# Designing a 70-Residue Binder Against a Polyketide Cyclase

A tryptophan, broad, aromatic and largely nonpolar, is the most distinctive residue of the site examined here. The target is a polyketide cyclase from the Rhizobium/Agrobacterium group, and the sequence shown may be one domain of it. All structures and binding outcomes below are computed from structure-based models; none is measured.

Target sequence: MTHAAYALQIVREFDVPAEKLYKVWTTPERFGEWFCPLPWKVTQARADLRPGGESFVLMQGPEGETVPNAGVYLEVVPNRKLVFTDAYTAGWVPSAKPFMTGIIAFEDIGGGRSRYTATAVHWAEEDMIAHRDMGFEQGWGVVADQMAEIAKKM

Starting binder: MRYFGLSEEEIERRFRVGVEYVARRNGKDPDDPDLLDSEDLKEVLLLNRSAGFMLDGALDALRAYRERRR

In silico complex, binder last:
């Protein structure tokens, strides 16, 4: 894989098995606990875990904001990998304004520990730069830490 | 309290990056007083969330932005 994909990435090691991290990412009923911060809510979440299956989260803000995050899975490898994109919605319907494809990898590294690698790839350099400058590294890191805390309790 | 050690100024600056990106992509003026009363707001918020700007700071920045439009 080349670095020409306009990519941003975080890597974390956690004291929890990869299977539990994967389970958090694939339990849409619990997305509201880690996927967005209070006072935001997750009012709908769907994860149809197959290539072309729907990936959907509906977020609601405290002042009536509604923000759909819609896409499809491209690859699902149990306990190891999820790839999803906002370039399509379910039924392979092309999106008007795709932003990124996410690549989430979960790797056991022994001793009940795991390595979590989360990558966002973009179509254009300006999209990647905007994502970086909005705080990608810190934000995705915080989300990863929240995910790991949930995973420890599963 | 500060959002993960970030000042309010830094939080607002990051929110503004999203506003400018959406405005440019949609052929609009980022200083248009009506920008954040439209579907464009949903795009800004989605991008801020996509960057993991899922902290209370995004909502505070939005409130400040709206108040400056009065």
């Amino acid at each position: 894989m080349t670095h020409a994909a306009y990519a941003l990435q975080i890597v974390r090691e956690f004291d929890v098995p990869a299977e539990k991290l994967y389970k958090v990412w694939t339990t849409p009923e619990r997305f509201g606990e880690w996927f967005c911060p209070l006072p935001w809510k997750v009012t709908q979440a769907r994860a149809d875990l197959r290539p072309g299956g729907e990936s959907f989260v509906l977020m609601q803000g405290p002042e009536g904001e509604t923000v759909p995050n819609a896409g499809v899975y491209l690859e699902v490898v149990p306990n190891r990998k999820l790839v999803f994109t906002d370039a399509y919605t379910a039924g392979w319907v092309p999106s008007a304004k795709p932003f990124m494809t996410g690549i989430i990898a979960f790797e056991d590294i022994g001793g009940g520990r795991s390595r979590y690698t989360a990558t966002a790839v973009h179509w254009a350099e300006e999209d990647m730069i905007a994502h970086r400058d909005m705080g990608f590294e810190q934000g995705w890191g915080v989300v990863a830490d929240q995910m790991a805390e949930i995973a420890k309790k599963m | 309290m500060r959002y993960f050690g970030l000042s309010e100024e830094e939080i607002e600056r990051r929110f503004r990056v999203g506003v400018e990106y959406v405005a440019r992509r949609n052929g609009k003026d980022p200083d248009d007083p009506d920008l954040l009363d439209s579907e464009d707001l949903k795009e800004v918020l989605l991008l801020n969330r996509s960057a993991g700007f899922m902290l209370d700071g995004a909502l505070d920045a939005l409130r400040a932005y709206r108040e400056r439009r009065r």

The tryptophan is the target's Trp40. Around it the site offers a loop from Phe35 to Pro39, a strand patch with Glu65 and Val67, a positive charge at Lys97, and helical residues including Asp127, Met134, Gln138 and Val142. The starting binder is modelled with three helices against this surface. Helix 1 faces mainly the target's helices, helix 2 crosses the middle, and helix 3 lies near Trp40 and the prolines. Each mutant below is compared with the current lead, the best design so far.

## 1. Arg25Asp/Leu45Lys

The first mutant changes Arg25 on helix 1 and Leu45 on helix 2. It is less likely to bind, by the model, so the starting design remains the current lead. Arg25 packs against the target's Lys97, and Asp25 forms a salt bridge with it instead. Leu45 rests on Trp40 and Val67, but Lys45 keeps only Val67. A charged lysine probably suits this nonpolar patch poorly, though the two changes are not separated.

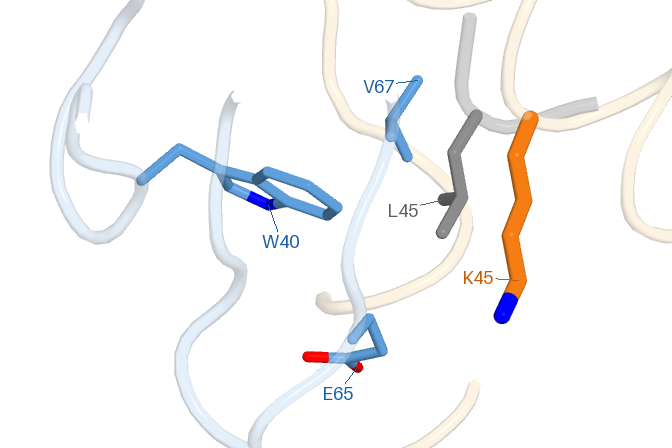
Close-up of Leu45Lys with target residues Trp40, Glu65 and Val67; the old side chain is gray, the new one orange and the target blue. Dashes in these pictures mark polar contacts in a single prediction; the text counts only contacts that most of the models share.

## 2. Met54Pro/Asp56Gln

These changes fall in the loop before helix 3 and on that helix. By the model, the mutant is more likely to bind and becomes the current lead. Met54 grazes the target's Cys36 and Pro37, while Pro54 has no steady contact. Residue 56 packs on Pro39 both before and after. Removing a negative charge beside nonpolar Pro39 may help, but the contacts explain little and the pair is untested apart.

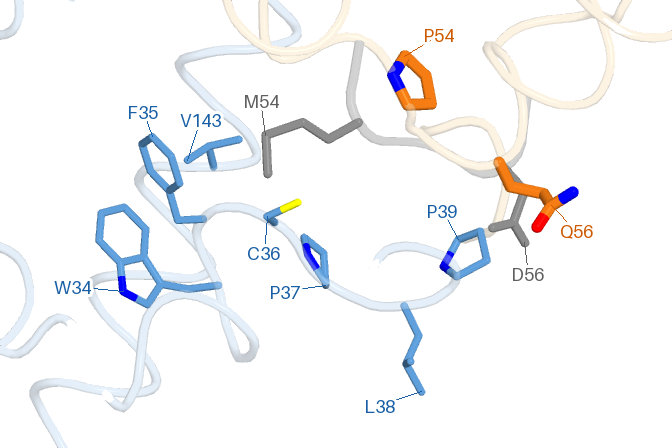
Close-up of Met54Pro/Asp56Gln with target residues Trp34 to Pro39 and Val143.

## 3. Leu47Phe/Phe53His/Leu55Asn

One change sits on helix 2, one in the following loop and one on helix 3. This mutant is less likely to bind, by the model, and is set aside. Phe47 retains Leu47's contacts with Phe99 and Met134, and residue 53 only grazes Met134 in either form. Asn55 stays on Trp40 but exchanges Cys36 for Pro37. Elsewhere, binder residues Phe4, Glu43 and Leu45 lose packing on Gln138, Lys97 and Glu65. Polar asparagine may be a poor partner for Trp40, though three changes arrive together.

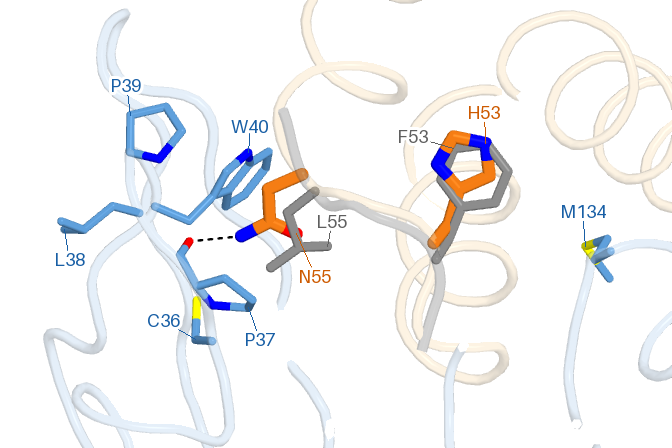
Close-up of Leu55Asn and Phe53His with target residues Cys36 to Pro39, Trp40 and Met134.

## 4. Phe4Leu

A single change replaces Phe4, in the loop leading to helix 1. The model rates the mutant less likely to bind, and the current lead stands. Phe4 packs on Gln138 and Val142 of the target; Leu4 reaches only Val142. Farther off, Leu45 loses Trp40 and Glu65. The smaller, non-aromatic side chain probably covers less of the helical surface.

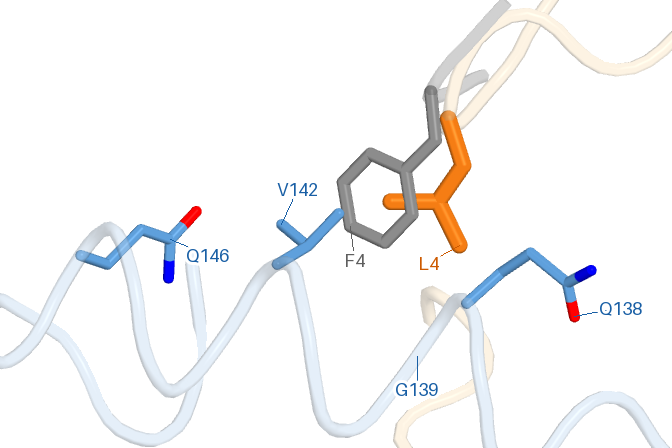
Close-up of Phe4Leu with target residues Gln138, Gly139, Val142 and Gln146.

## 5. Phe4Tyr/Asn48His

Position 4 changes again, now together with Asn48 on helix 2. Once more the mutant is less likely to bind, by the model, and the lead is unchanged. Tyr4 holds Val142 but gives up Gln138. His48 packs on Met134, which Asn48 hardly meets. Tyrosine keeps the ring but adds a polar hydroxyl, perhaps a disadvantage near Val142; the histidine could equally contribute.

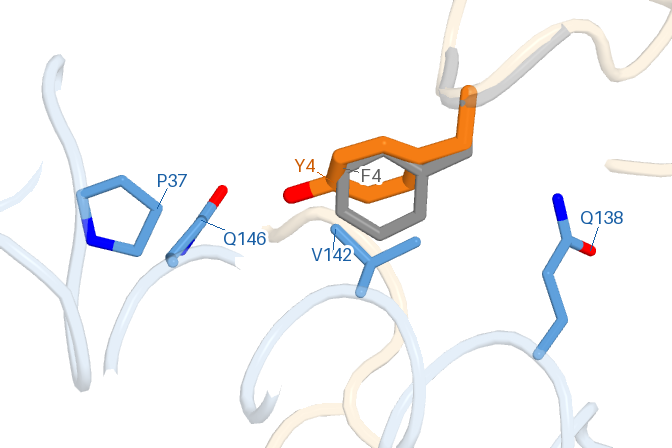
Close-up of Phe4Tyr with target residues Pro37, Gln138, Val142 and Gln146.

## 6. Leu46Arg/Phe53Met/Leu55Pro

This mutant alters helix 2, the loop after it and the start of helix 3. It is more likely to bind, by the model, and all three changes are carried forward. Arg46 keeps Leu46's packing on Val67 and Asn69 and adds a salt bridge with the target's Asp86. Met53 loses a faint touch on Met134, while Pro55 stays on Trp40 and trades Cys36 for Pro37. Arg13 and Arg25 also gain hydrogen bonds to the backbone of Asp133 and Pro98, although Phe4 loses Gln138 and Glu43 loses its packing on Lys97. Arginine's charge, opposite to that of Asp86, may contribute, but no single change can be credited.

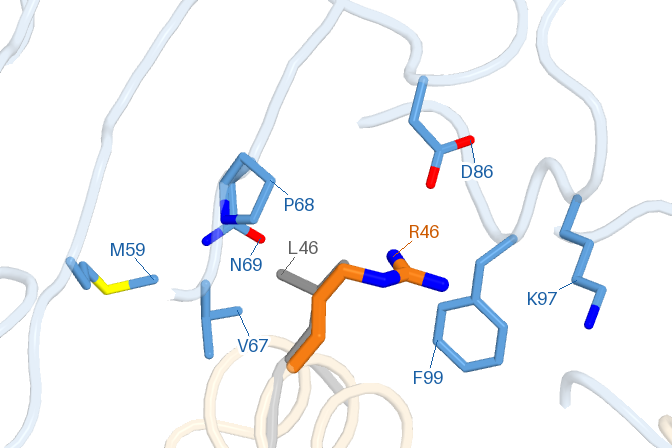
Close-up of Leu46Arg with target residues Met59, Val67, Pro68, Asn69, Asp86, Lys97 and Phe99.

## 7. Lys42Met/Gln56Val

Two polar side chains, one on helix 2 and one on helix 3, become nonpolar. By the model the mutant is far less likely to bind, and it is dropped. Met42 still only skims Thr66 and Val67, now reaching Pro68 as well, and Val56 remains on Pro39. Leu59 loses its own packing on Pro39. These small shifts do not explain so large a drop.

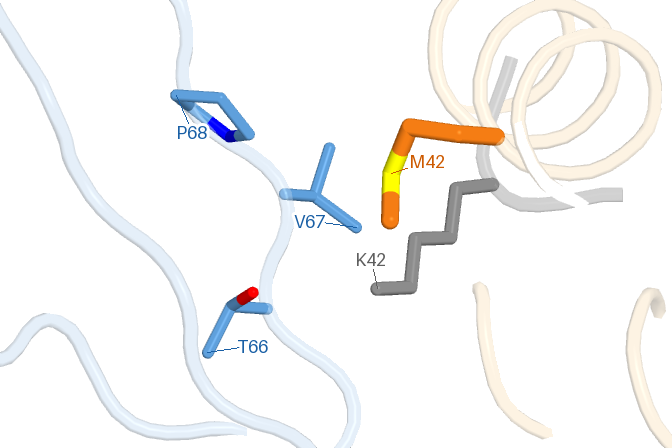
Close-up of Lys42Met with target residues Thr66, Val67 and Pro68.

## 8. Phe4Thr/Gly18Arg/Leu45Met

The changes span the first loop, helix 1 and helix 2. Far less likely to bind, by the model, this mutant leaves the current lead in place. Thr4 exchanges packing on Val142 for a hydrogen bond to Gln138. Arg18 settles on Met134, and Met45 keeps Trp40 but loses Val67. Met1 gains Pro37 and Gln146, and Tyr21 gains Met134, while Val17 loses Met134 and Gln56 loses Pro39. Small, polar threonine probably replaces phenylalanine poorly beside Val142, but the blame cannot be divided.

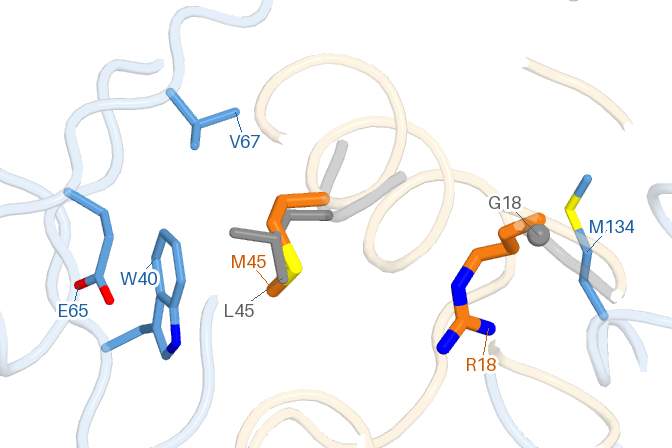
Close-up of Leu45Met and Gly18Arg with target residues Trp40, Glu65, Val67 and Met134.

## 9. Ala51Gln

Ala51, on helix 2, is changed alone. The result is far less likely to bind, by the model, and the lead holds. Ala51 packs on Met134. Gln51 does too, and adds both packing and a hydrogen bond to His131. More contact thus comes with a worse prediction; a larger, polar side chain may simply be a poor fit where small alanine sits against Met134.

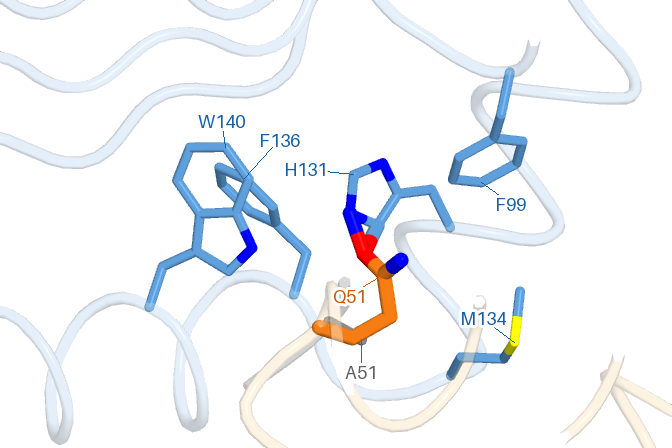
Close-up of Ala51Gln with target residues Phe99, His131, Met134, Phe136 and Trp140.

## 10. Val17Tyr/Tyr21Asp/Leu47Phe

Two changes on helix 1 join one on helix 2. The mutant is far less likely to bind, by the model, and is not kept. In the lead, Val17 packs on Ala130, Asp133 and Met134; Tyr21 packs on Phe99, Asp127 and Ala130 and hydrogen-bonds to Asp127; Leu47 covers Phe99 and Met134. The model cannot place the mutant reliably, so its new contacts cannot be read. Asp21 would bring a negative charge towards Asp127, one possible cause among three changes.

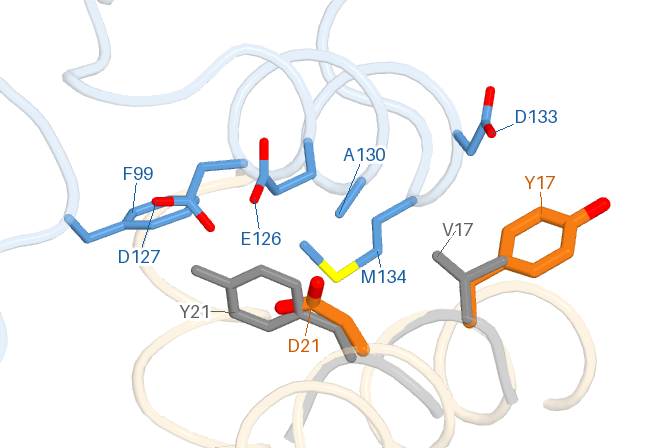
Close-up of Tyr21Asp and Val17Tyr with target residues Phe99, Glu126, Asp127, Ala130, Asp133 and Met134.

## 11. Arg14Ser

Arg14 on helix 1 is the only residue changed. This mutant is far less likely to bind, by the model, so the lead does not move. Arg14 packs on Met134 and Gly135 and hydrogen-bonds to Gln138. Ser14 keeps Met134, with a hydrogen bond to its backbone, but loses the other two. Phe4, Leu6 and Tyr21 pick up contacts with Gln146, Val142 and Met134, without rescuing the prediction. Serine is probably too short to do arginine's work.

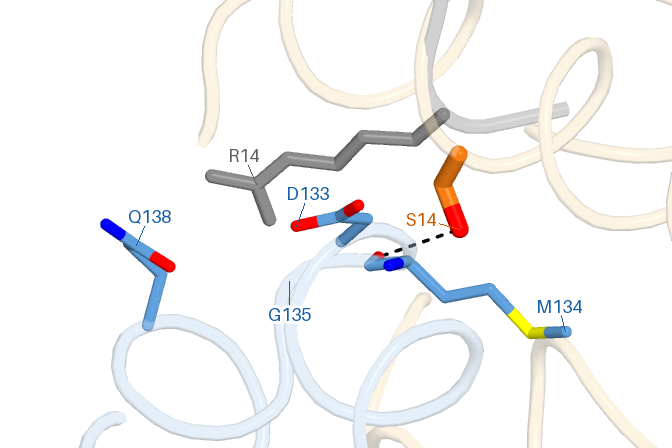
Close-up of Arg14Ser with target residues Asp133, Met134, Gly135 and Gln138.

## 12. Lys42Val

Position 42 on helix 2 changes again, this time alone. The mutant is more likely to bind, by the model, and becomes the current lead. Lys42 only brushes Thr66 and Val67, whereas Val42 packs firmly on Val67. Glu43 also packs on Lys97 again, and Leu59 gains Glu65. A compact nonpolar side chain plausibly suits Val67 better than a charged one.

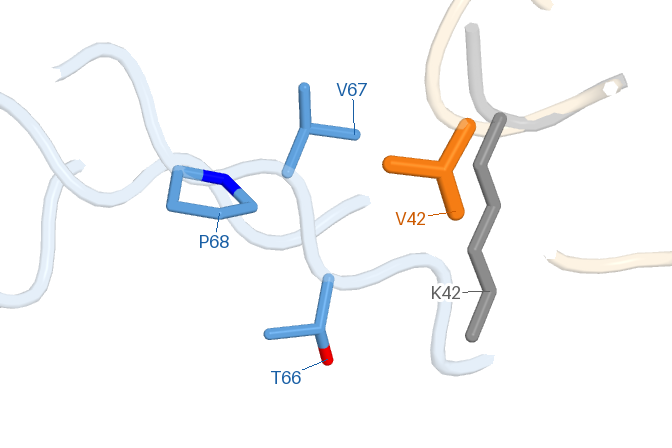
Close-up of Lys42Val with target residues Thr66, Val67 and Pro68.

## 13. Arg25Lys

On helix 1, one positively charged residue replaces another. The mutant is about as likely to bind, by the model, and the lead is retained. Arg25 packs on Lys97 and hydrogen-bonds to its backbone; Lys25 turns to salt bridges with Glu126 and Asp127. Glu43 loses its packing on Lys97, and Arg46 trades a hydrogen bond to the backbone of Pro68 for a salt bridge with Asp86. The preserved positive charge may explain why little changes overall.

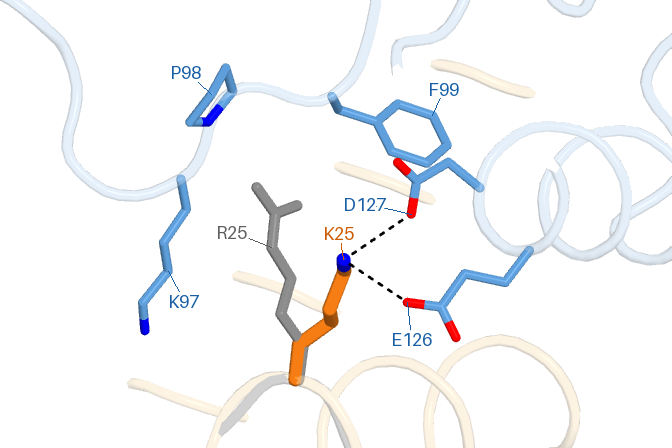
Close-up of Arg25Lys with target residues Lys97, Pro98, Phe99, Glu126 and Asp127.

## 14. Phe4Trp

The loop residue Phe4 becomes a larger aromatic. No clear difference in likelihood of binding appears, by the model, so the lead stays. Phe4 packs on Val142, and Trp4 covers Val142 and Val143. Both are large, mostly nonpolar rings, which may be why they are predicted to serve similarly.

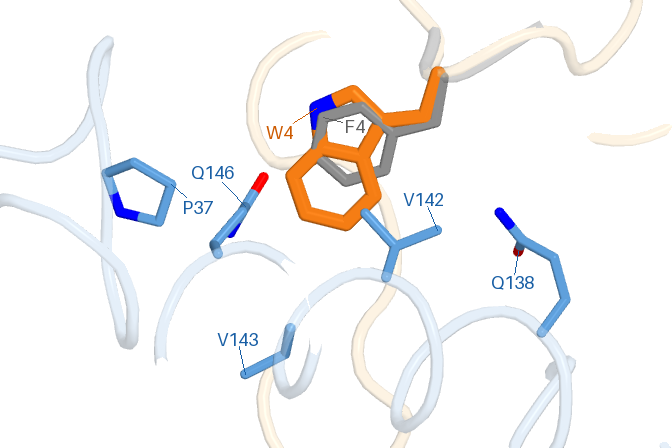
Close-up of Phe4Trp with target residues Pro37, Gln138, Val142, Val143 and Gln146.

## 15. Gly18Met/Arg49Val/Leu59Phe

One change falls on each helix. Taken together they leave the mutant about as likely to bind, by the model, and the lead is kept. Met18 packs on Met134, which Gly18 scarcely meets. Val49 gives up Cys36 and a hydrogen bond to Asn69 but gains Trp40, and Phe59 adds Gly61 to Leu59's contacts. Tyr21 gains Met134 as Val17 loses Ala130. Gains in nonpolar contact may offset the lost hydrogen bond.

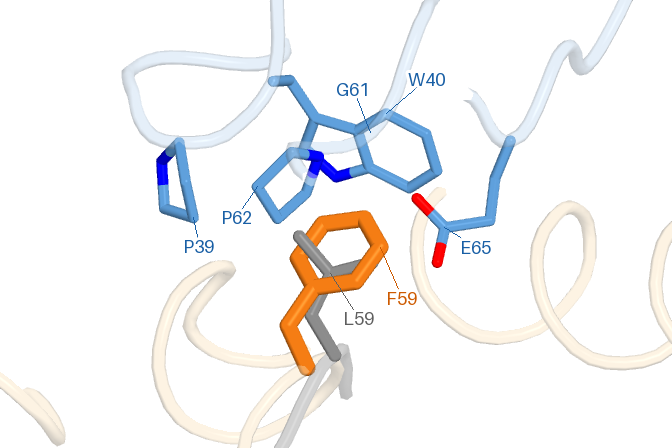
Close-up of Leu59Phe with target residues Pro39, Trp40, Gly61, Pro62 and Glu65.

## 16. Glu43Leu/Ala51Leu/Gly52Ala

The last mutant changes two residues on helix 2 and one in the loop beyond it. It is far less likely to bind, by the model, and the lead survives. Glu43 packs on Lys97 and forms a salt bridge with it; Leu43 has no steady contact. Leu51 remains on Met134, and Ala52 keeps only a light touch on Gly139. Val42 loses Val67, Leu45 loses Glu65, and Arg46 moves from the backbone of Pro68 to Val67 and Asp86. Losing the charge pairing with Lys97 is a likely factor, though not an isolated one.

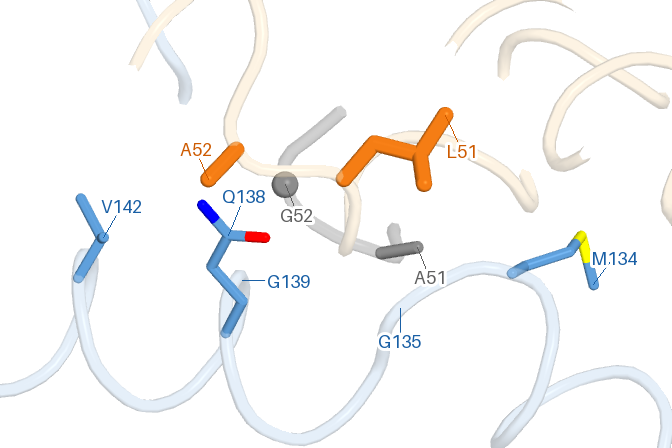
Close-up of Ala51Leu and Gly52Ala, with the old binder laid onto the new pose, and target residues Met134, Gly135, Gln138, Gly139 and Val142.

## The final design

The best design is the mutant from section 12. It carries Lys42Val, Leu46Arg, Phe53Met, Met54Pro, Leu55Pro and Asp56Gln, and is far more likely to bind than the starting design, by the model.

Final binder: MRYFGLSEEEIERRFRVGVEYVARRNGKDPDDPDLLDSEDLVEVLRLNRSAGMPPQGALDALRAYRERRR

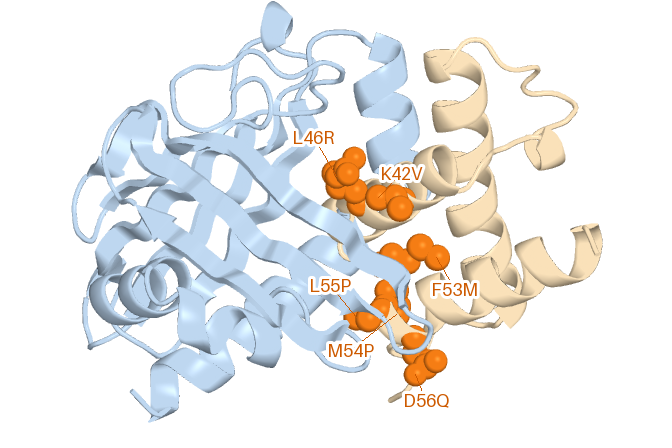
The whole final complex, with the target pale blue, the binder pale orange and the side chains that differ from the start shown as orange spheres.

## What this target wants from a binder

The predictions favor a large, mostly nonpolar aromatic at position 4, against Val142: phenylalanine and tryptophan score alike, while leucine alone does worse. Tyrosine and threonine also do worse, but only alongside other changes.

On helix 1, they favor keeping Arg14, whose loss is costly by itself, and a positive charge at 25, where arginine and lysine are equivalent. Val17 and Tyr21 make broad contacts, but were changed only together with Leu47.

On helix 2, valine at 42 is favored against Val67. Methionine there fails only in company with Gln56Val, so it is not ruled out. Position 51 calls for small alanine: glutamine alone is strongly unfavorable, and leucine fails within a trio. Keeping Glu43 opposite Lys97 and Leu45 on Trp40 and Val67 looks prudent, though neither was tested alone. Arg46 is supported only as part of a favorable group.

Near Trp40 and the prolines, Pro55 and Gln56 belong to favorable combinations, not proven individual gains. Positions 18, 49 and 59 appear tolerant, at least when changed together.

Above all, the predictions advise against polar or charged groups on the nonpolar patches, bulk at position 51, and judging a change by its number of contacts alone.